Binder edits against a PPC domain-containing protein

The target was a PPC domain-containing protein, possibly a single domain of it.

Target sequence: MKPTVEVTSQPIEKGKAPGMQVQLLSESHGRKEYAVIFSKGDEAFSGLNEFAEKFHVTSAHFTAIGALRGATLASFSPERKMYKKIPVEGQLEVASLLGDIALFNGKPVVHTHMVVGLPDGTARGGHVLEAHVWPTLEVMVTVESNAMRKSLDPETGLSLIDPSLANKEEK

Starting minibinder sequence: MILDSEEAIYAYFERVVTLLENDQYSGQPIAMRANGGEPRVISGKTEADLDILIDFLREIGLDDLAERVEALK

Structure prediction before any mutation:
């Protein structure tokens, strides 16, 4: 009998956002504000994951505006317990992009949803798997001082933010 | 997502292994489950991540890929 295999996500490759630039805007009482700017040809979802690792982010939230040359969104299907991919081709206006960053097994994980406008004015939205920037995506990131942590939900296989883990390093 | 053929299963995990070998795997967690069992999660290239992946690959019969992951230890 051949095995049945289920997986929750696609692997993310480093180096897909070589044009990413980061500017610290302000810092106060351990809270930092960054502008994370993506350029033509960058893939922003993997780039945000690389930003989070490089800057040792343990908790954050962010918003963005910009435009894309294409995106891959996803929608979770409770019946199938898996994501359905939603490819969106063409030049897109980012009407809304929201996300957060929290630790899973000590590593930052980026979670992003967005809504894009198509050239005919219709909209598509979902969980973000890929966002191919053209000509710019401007992400404003608020990094908080206290860590936010995720735990595995065994029913779905998803890592979910779990406030009960807020003080796990102190016994 | 259900990987519903031997080709799809192999392609998925061969890509994961290739990214690990090239040090290009991002830390996004992947949960994986065989035959309705308990999910196992990897999120990077730590020894624990590699051990989990090796055990999973051997369980589903992908011994060649498991040996490639062993070589990373």
């Amino acid at each position: 009998m051949k095995p049945t295999v289920e997986v929750t996500s696609q692997p993310i490759e480093k180096g897909k956002a070589p044009g990413m630039q980061v500017q610290l805007l302000s810092e106060s009482h351990g809270r930092k504000e960054y502008a994370v700017i993506f350029s033509k040809g960058d893939e922003a979802f993997s780039g945000l994951n690389e930003f989070a690792e490089k800057f040792h982010v343990t908790s954050a939230h962010f918003t963005a505006i910009g435009a894309l040359r294409g995106a891959t969104l996803a929608s979770f299907s409770p019946e199938r317990k898996m994501y359905k991919k939603i490819p969106v081709e063409g030049q897109l206006e980012v009407a809304s992009l929201l996300g957060d960053i929290a630790l899973f097994n000590g590593k930052p994980v980026v979670h992003t949803h967005m809504v894009v406008g198509l050239p005919d004015g219709t909209a598509r939205g979902g969980h973000v798997l890929e966002a191919h920037v053209w000509p710019t995506l401007e992400v404003m990131v608020t990094v908080e001082s206290n860590a936010m942590r995720k735990s595995l939900d065994p029913e779905t296989g998803l890592s979910l933010i779990d406030p009960s883990l807020a003080n796990k390093e102190e016994k | 997502m259900i990987l519903d053929s031997e080709e799809a299963i192999y392609a998925y995990f061969e890509r994961v292994v290739t990214l690990l070998e090239n040090d290009q795997y991002s830390g996004q967690p992947i949960a994986m489950r065989a035959n309705g069992g308990e999910p196992r999660v990897i999120s990077g290239k730590t020894e624990a991540d590699l051990d989990i992946l090796i055990d999973f690959l051997r369980e589903i019969g992908l011994d060649d890929l498991a040996e490639r992951v062993e070589a990373l230890k």

Every structure here was computed, and every statement about binding is a prediction from a modelled interface rather than a measurement.

1. Ala8→Glu changed a residue in the binder's first helix that had no steady contact with the target. The edit was predicted to be harmless, and the starting design remained the reference for comparison. The glutamate found no steady partner either, which probably explains the indifference.

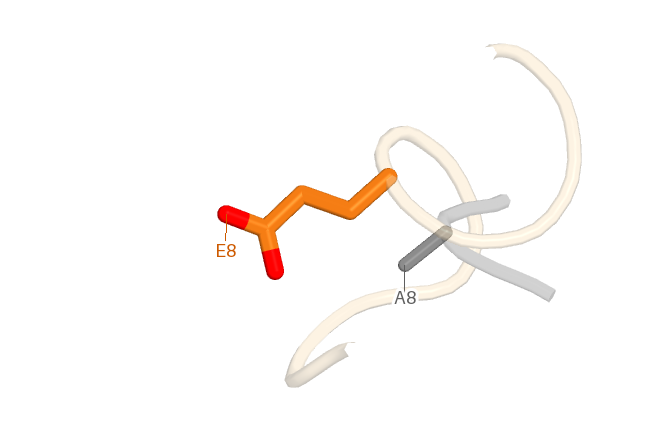
Ala8→Glu, with the old side chain in gray and the new in orange; target residues, blue in these close-ups, are too distant to be drawn here. The close-ups each come from a single predicted structure, whose polar contacts are dashed; the text goes by what most predictions agree on, which may be fewer bonds.

2. Val41→Thr, in the binder's second strand, replaced a side chain resting against target Phe104 and Leu152. This candidate was predicted to bind better and became the reference. Threonine kept the contact with target Leu152, gave up Phe104 and hydrogen-bonded to the backbone of target Gly157. Adding a hydroxyl to a valine-like shape may have suited a spot with backbone within reach.

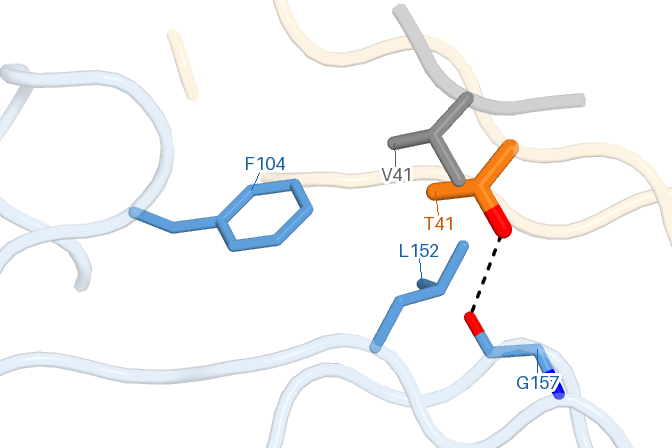
Val41→Thr beside target Phe104, Leu152 and Gly157.

3. Met1→Gln altered the binder's N-terminal residue, which made backbone hydrogen bonds with target Val7 and Tyr83 and also lay against target Ser9, Gln10, Lys85 and Leu129. Predicted binding was far worse. The candidate could not be placed reliably, so there were no new contacts to read, but a polar amide plausibly fitted this partly hydrophobic patch less well than methionine.

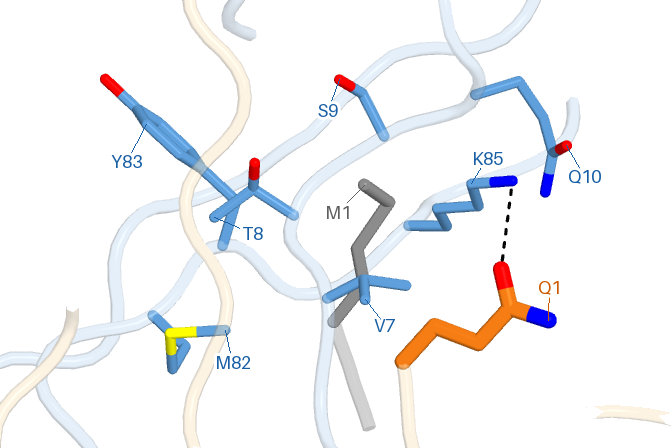
Met1→Gln among target residues including Val7, Gln10 and Tyr83.

4. Leu19→Asn replaced a first-helix leucine that covered target Pro11 and Glu13. The edit was predicted to be very harmful. Asparagine hydrogen-bonded to the backbone of target Ile12, but binder Gln24 and Ser26 lost their backbone bonds to target Lys14 and Ile12. The leucine's nonpolar bulk may have helped hold the adjoining binder loop in register.

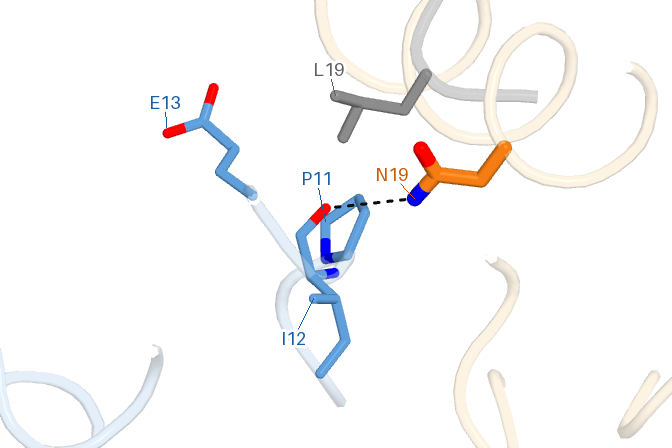
Leu19→Asn with target Pro11, Ile12 and Glu13.

5. Gln24→Pro fell in that loop, where the glutamine paired backbone to backbone with target Lys14. The candidate was predicted to bind far worse, and no trustworthy arrangement of the complex emerged. Proline lacks an amide hydrogen and restricts the backbone, either of which could have disturbed the pairing.

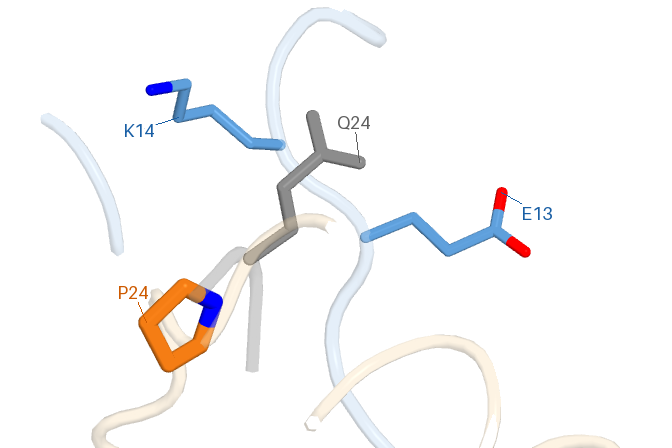
Gln24→Pro near target Glu13 and Lys14.

6. Gln28→Asn shortened a loop side chain that touched target Ile12 and Phe45 and hydrogen-bonded to target Asn49 and the backbone of Val110. Predicted to be helpful, it joined Thr41 in the reference. Asparagine stayed against target Ile12 and bonded to target Ser9, while binder Tyr25 gained contact with target Pro11. The shorter amide seems to have matched this nearby stretch of the target better.

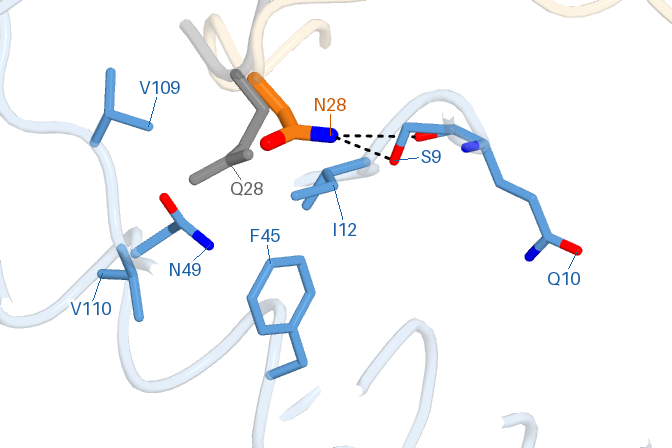
Gln28→Asn with target residues including Ser9, Ile12, Phe45 and Asn49.

7. Pro29→Ser removed a ring in the same loop that sat against target Phe104 and Val109. This candidate was predicted to bind worse. Serine made a backbone hydrogen bond to target Ser9 and touched target Lys107, but left both hydrophobic partners. The new bond probably did not repay the loss of proline's nonpolar surface and rigidity.

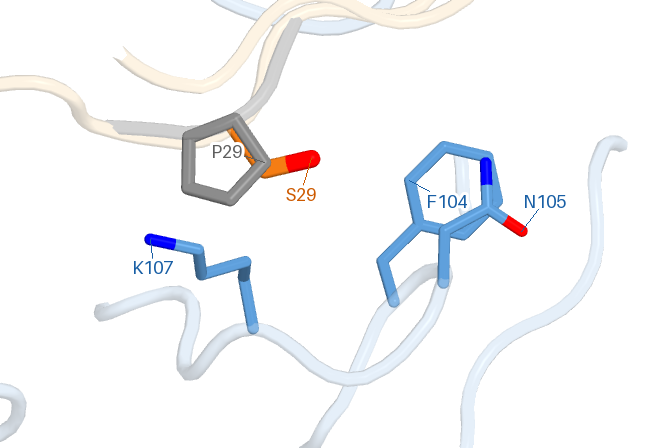
Pro29→Ser, with the old binder laid onto the new pose, near target Phe104, Asn105 and Lys107.

8. Ile30→Ser changed a residue of the binder's first strand that leaned on target Pro11. The prediction was for much worse binding, with no dependable placement on the target. A small polar side chain presumably could not supply the same hydrophobic cover, and it may also have supported the strand less well.

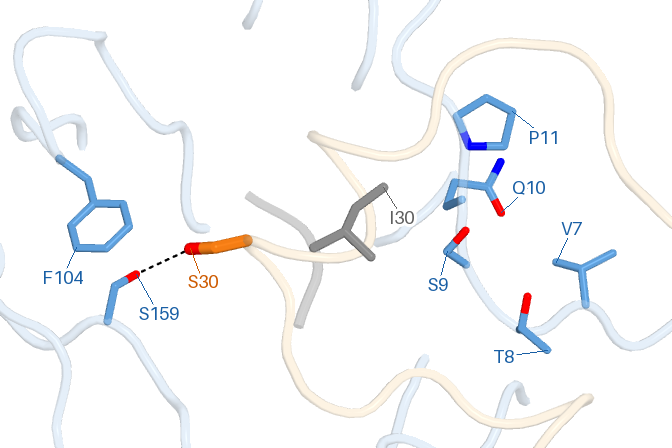
Ile30→Ser with target Val7 through Pro11, Phe104 and Ser159.

9. Leu3→Val trimmed a residue in the binder's N-terminal tail that touched target Val5 and Val7 and shared a backbone hydrogen bond with Val5. It was predicted to be strongly harmful. The backbone bond survived, but both packing contacts disappeared, suggesting that valine, though hydrophobic, was too short to reach.

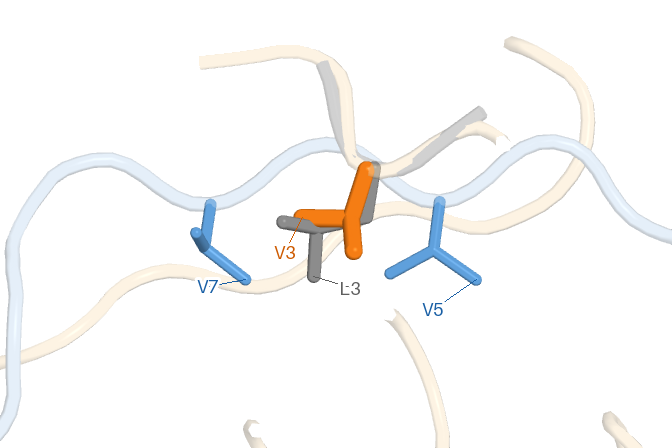
Leu3→Val beside target Val5 and Val7.

10. Gln24→Glu put a charge on the loop residue whose backbone paired with target Lys14. The candidate was predicted to bind far worse and had no well-defined position on the target. Repulsion from nearby target Glu13 is conceivable, but would not account for the proline result. Together, the two suggest a site sensitive to both charge and backbone shape.

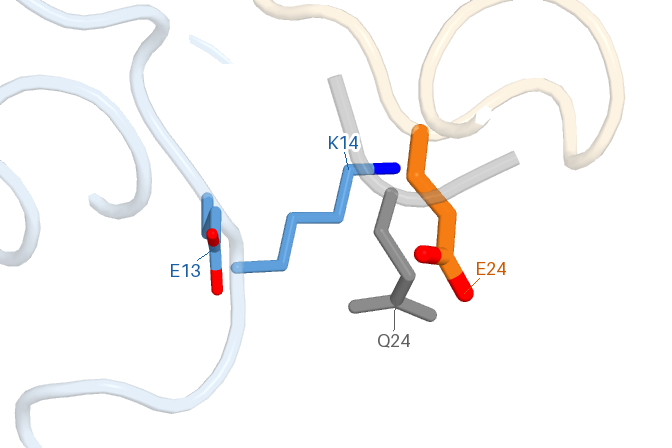
Gln24→Glu near target Glu13 and Lys14.

11. Leu19→Asn came up again, now in the reference carrying Asn28, where the leucine still lay over target Pro11 and Glu13. Once more, predicted binding fell sharply. This time the complex could not be modelled with confidence, consistent with a need for hydrophobic bulk here in either background.

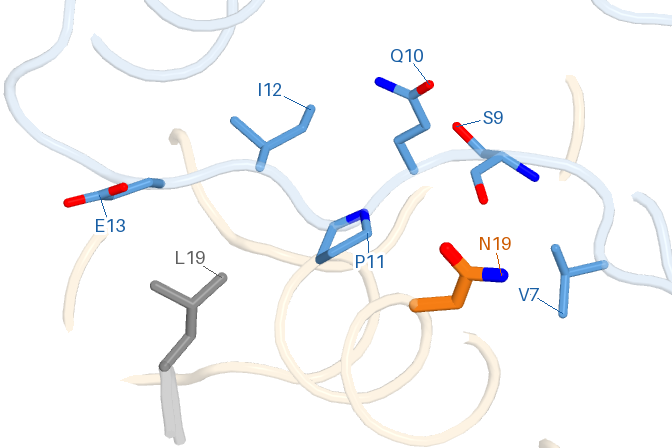
Leu19→Asn, with the variant laid onto the earlier design's pose, near target residues including Pro11, Ile12 and Glu13.

12. Ala48→Val enlarged a second-helix residue that made no steady target contact. This candidate was predicted to bind far better and became the reference. Valine made no steady contact either, but the binder's tail shifted: Ile2 gained packing and a backbone bond with target Lys81, Asp4 met target Met82, and Met1 lost its bond to target Tyr83. Altered packing within the binder might be responsible, though the contacts do not explain how.

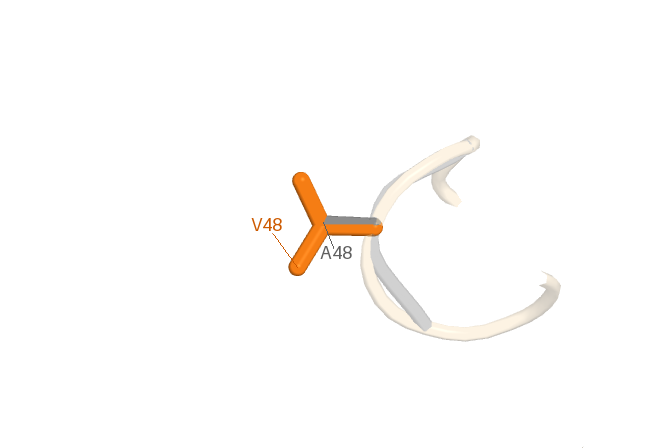
Ala48→Val, with the old binder laid onto the new pose and no target residue close enough to be drawn.

13. Leu3→Asn placed an amide where leucine touched target Val7 and bonded to the backbone of target Val5. The edit was predicted to do great harm. Asparagine only grazed target Val5 and Met82, and binder Ile2 lost its backbone bond to target Lys81. Taken with the valine result, this suggests that the tail needed both reach and hydrophobicity here.

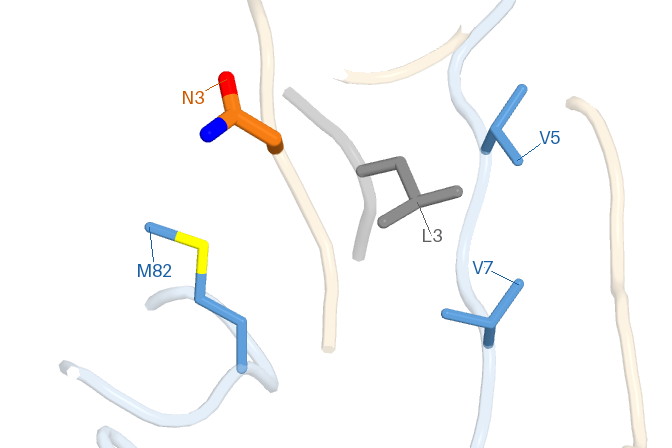
Leu3→Asn with target Val5, Val7 and Met82.

14. Gly27→Ala added a methyl group to a loop residue that just brushed target Lys107. Much worse binding was predicted. Alanine made fuller contact with that lysine, while binder Ile2 and Asp4 lost their hold on target Lys81 and Met82. The local contacts offer no explanation, but the loop may have required a backbone conformation that favors glycine.

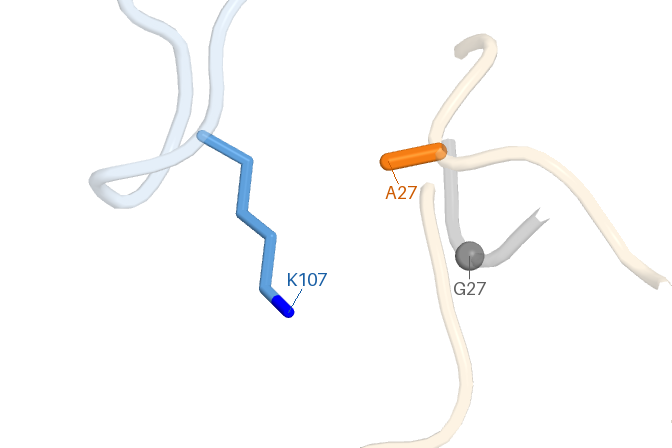
Gly27→Ala beside target Lys107.

15. Asp23→Tyr put an aromatic ring at a loop position in only glancing contact with target Lys14. The candidate was predicted to bind far worse, and its placement was uncertain. So faint a contact says little about why; aspartate may have shaped the loop or offered a favorable charge near the lysine.

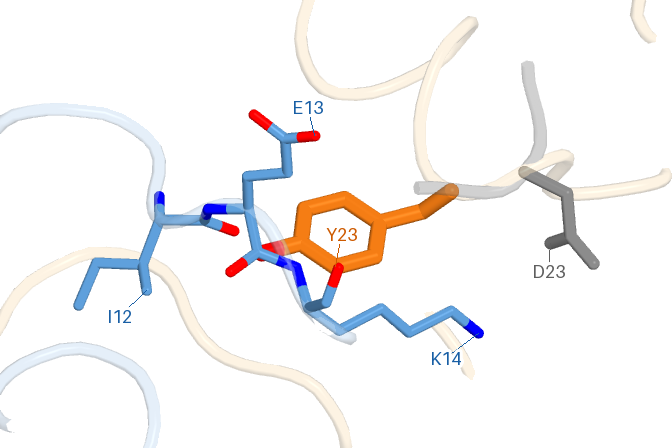
Asp23→Tyr, with the variant laid onto the earlier design's pose, near target Ile12, Glu13 and Lys14.

16. Arg33→Glu reversed the charge of a first-strand residue that formed both a salt bridge and a backbone hydrogen bond with target Glu6. Predicted binding was about the same, and the reference kept its arginine. The backbone bond persisted although like charges now sat close together, suggesting that strand pairing mattered more than the salt bridge.

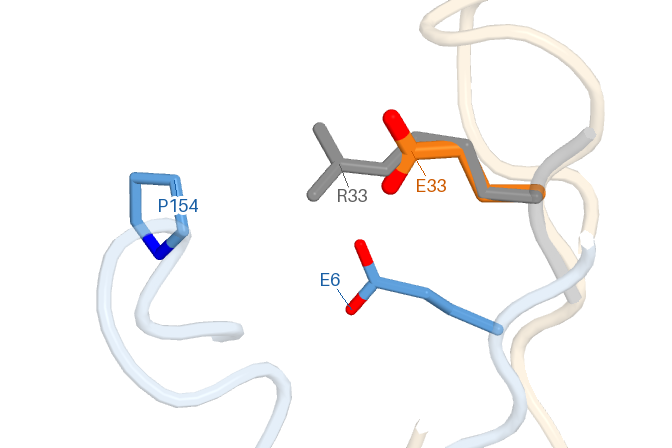
Arg33→Glu with target Glu6 and Pro154.

The best design overall carried Val41→Thr, Gln28→Asn and Ala48→Val, and was predicted to bind far better than the start, with a confidently modelled interface.

Final sequence: MILDSEEAIYAYFERVVTLLENDQYSGNPIAMRANGGEPRTISGKTEVDLDILIDFLREIGLDDLAERVEALK

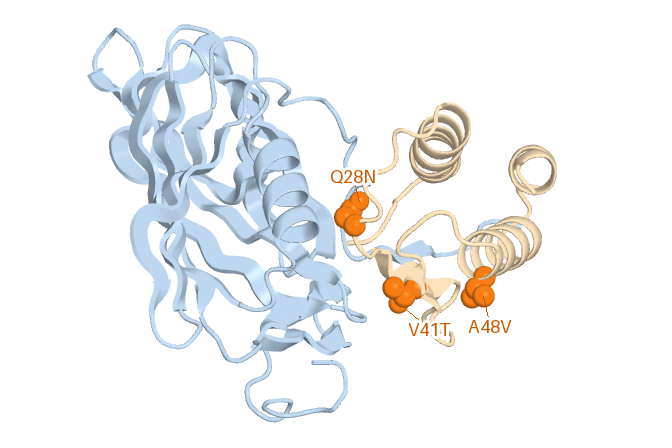
The whole final complex, with the target in pale blue, the binder in pale orange, and the side chains of Asn28, Thr41 and Val48 as orange spheres.

The predictions favored a binder that followed the target's N-terminal stretch with backbone hydrogen bonds. Binder Met1 and Leu3 paired with target Val7 and Val5; binder Ala31, Arg33 and Asn35 with target Thr8, Glu6 and Thr4; and binder Gln24 and Ser26 with target Lys14 and Ile12. Around that framework they favored nonpolar side chains of sufficient size: Met1 and Leu3 against target Val7, Leu19 and Ile30 against target Pro11, and Pro29 against target Phe104 and Val109.

Compact polar residues were preferred at binder positions 28 and 41, although their partners shifted along the way. In the final model, Asn28 bonded to the backbone of target Gln10 and Ile12, and Thr41 touched target Asn105. Valine was favored over alanine at binder position 48, away from direct contact, while positions 8 and 33 tolerated glutamate. The predictions argued against making the nonpolar anchors polar, shortening Leu3, or disturbing the binder loop at Asp23, Gln24 and Gly27, even where its contact with the target looked slight.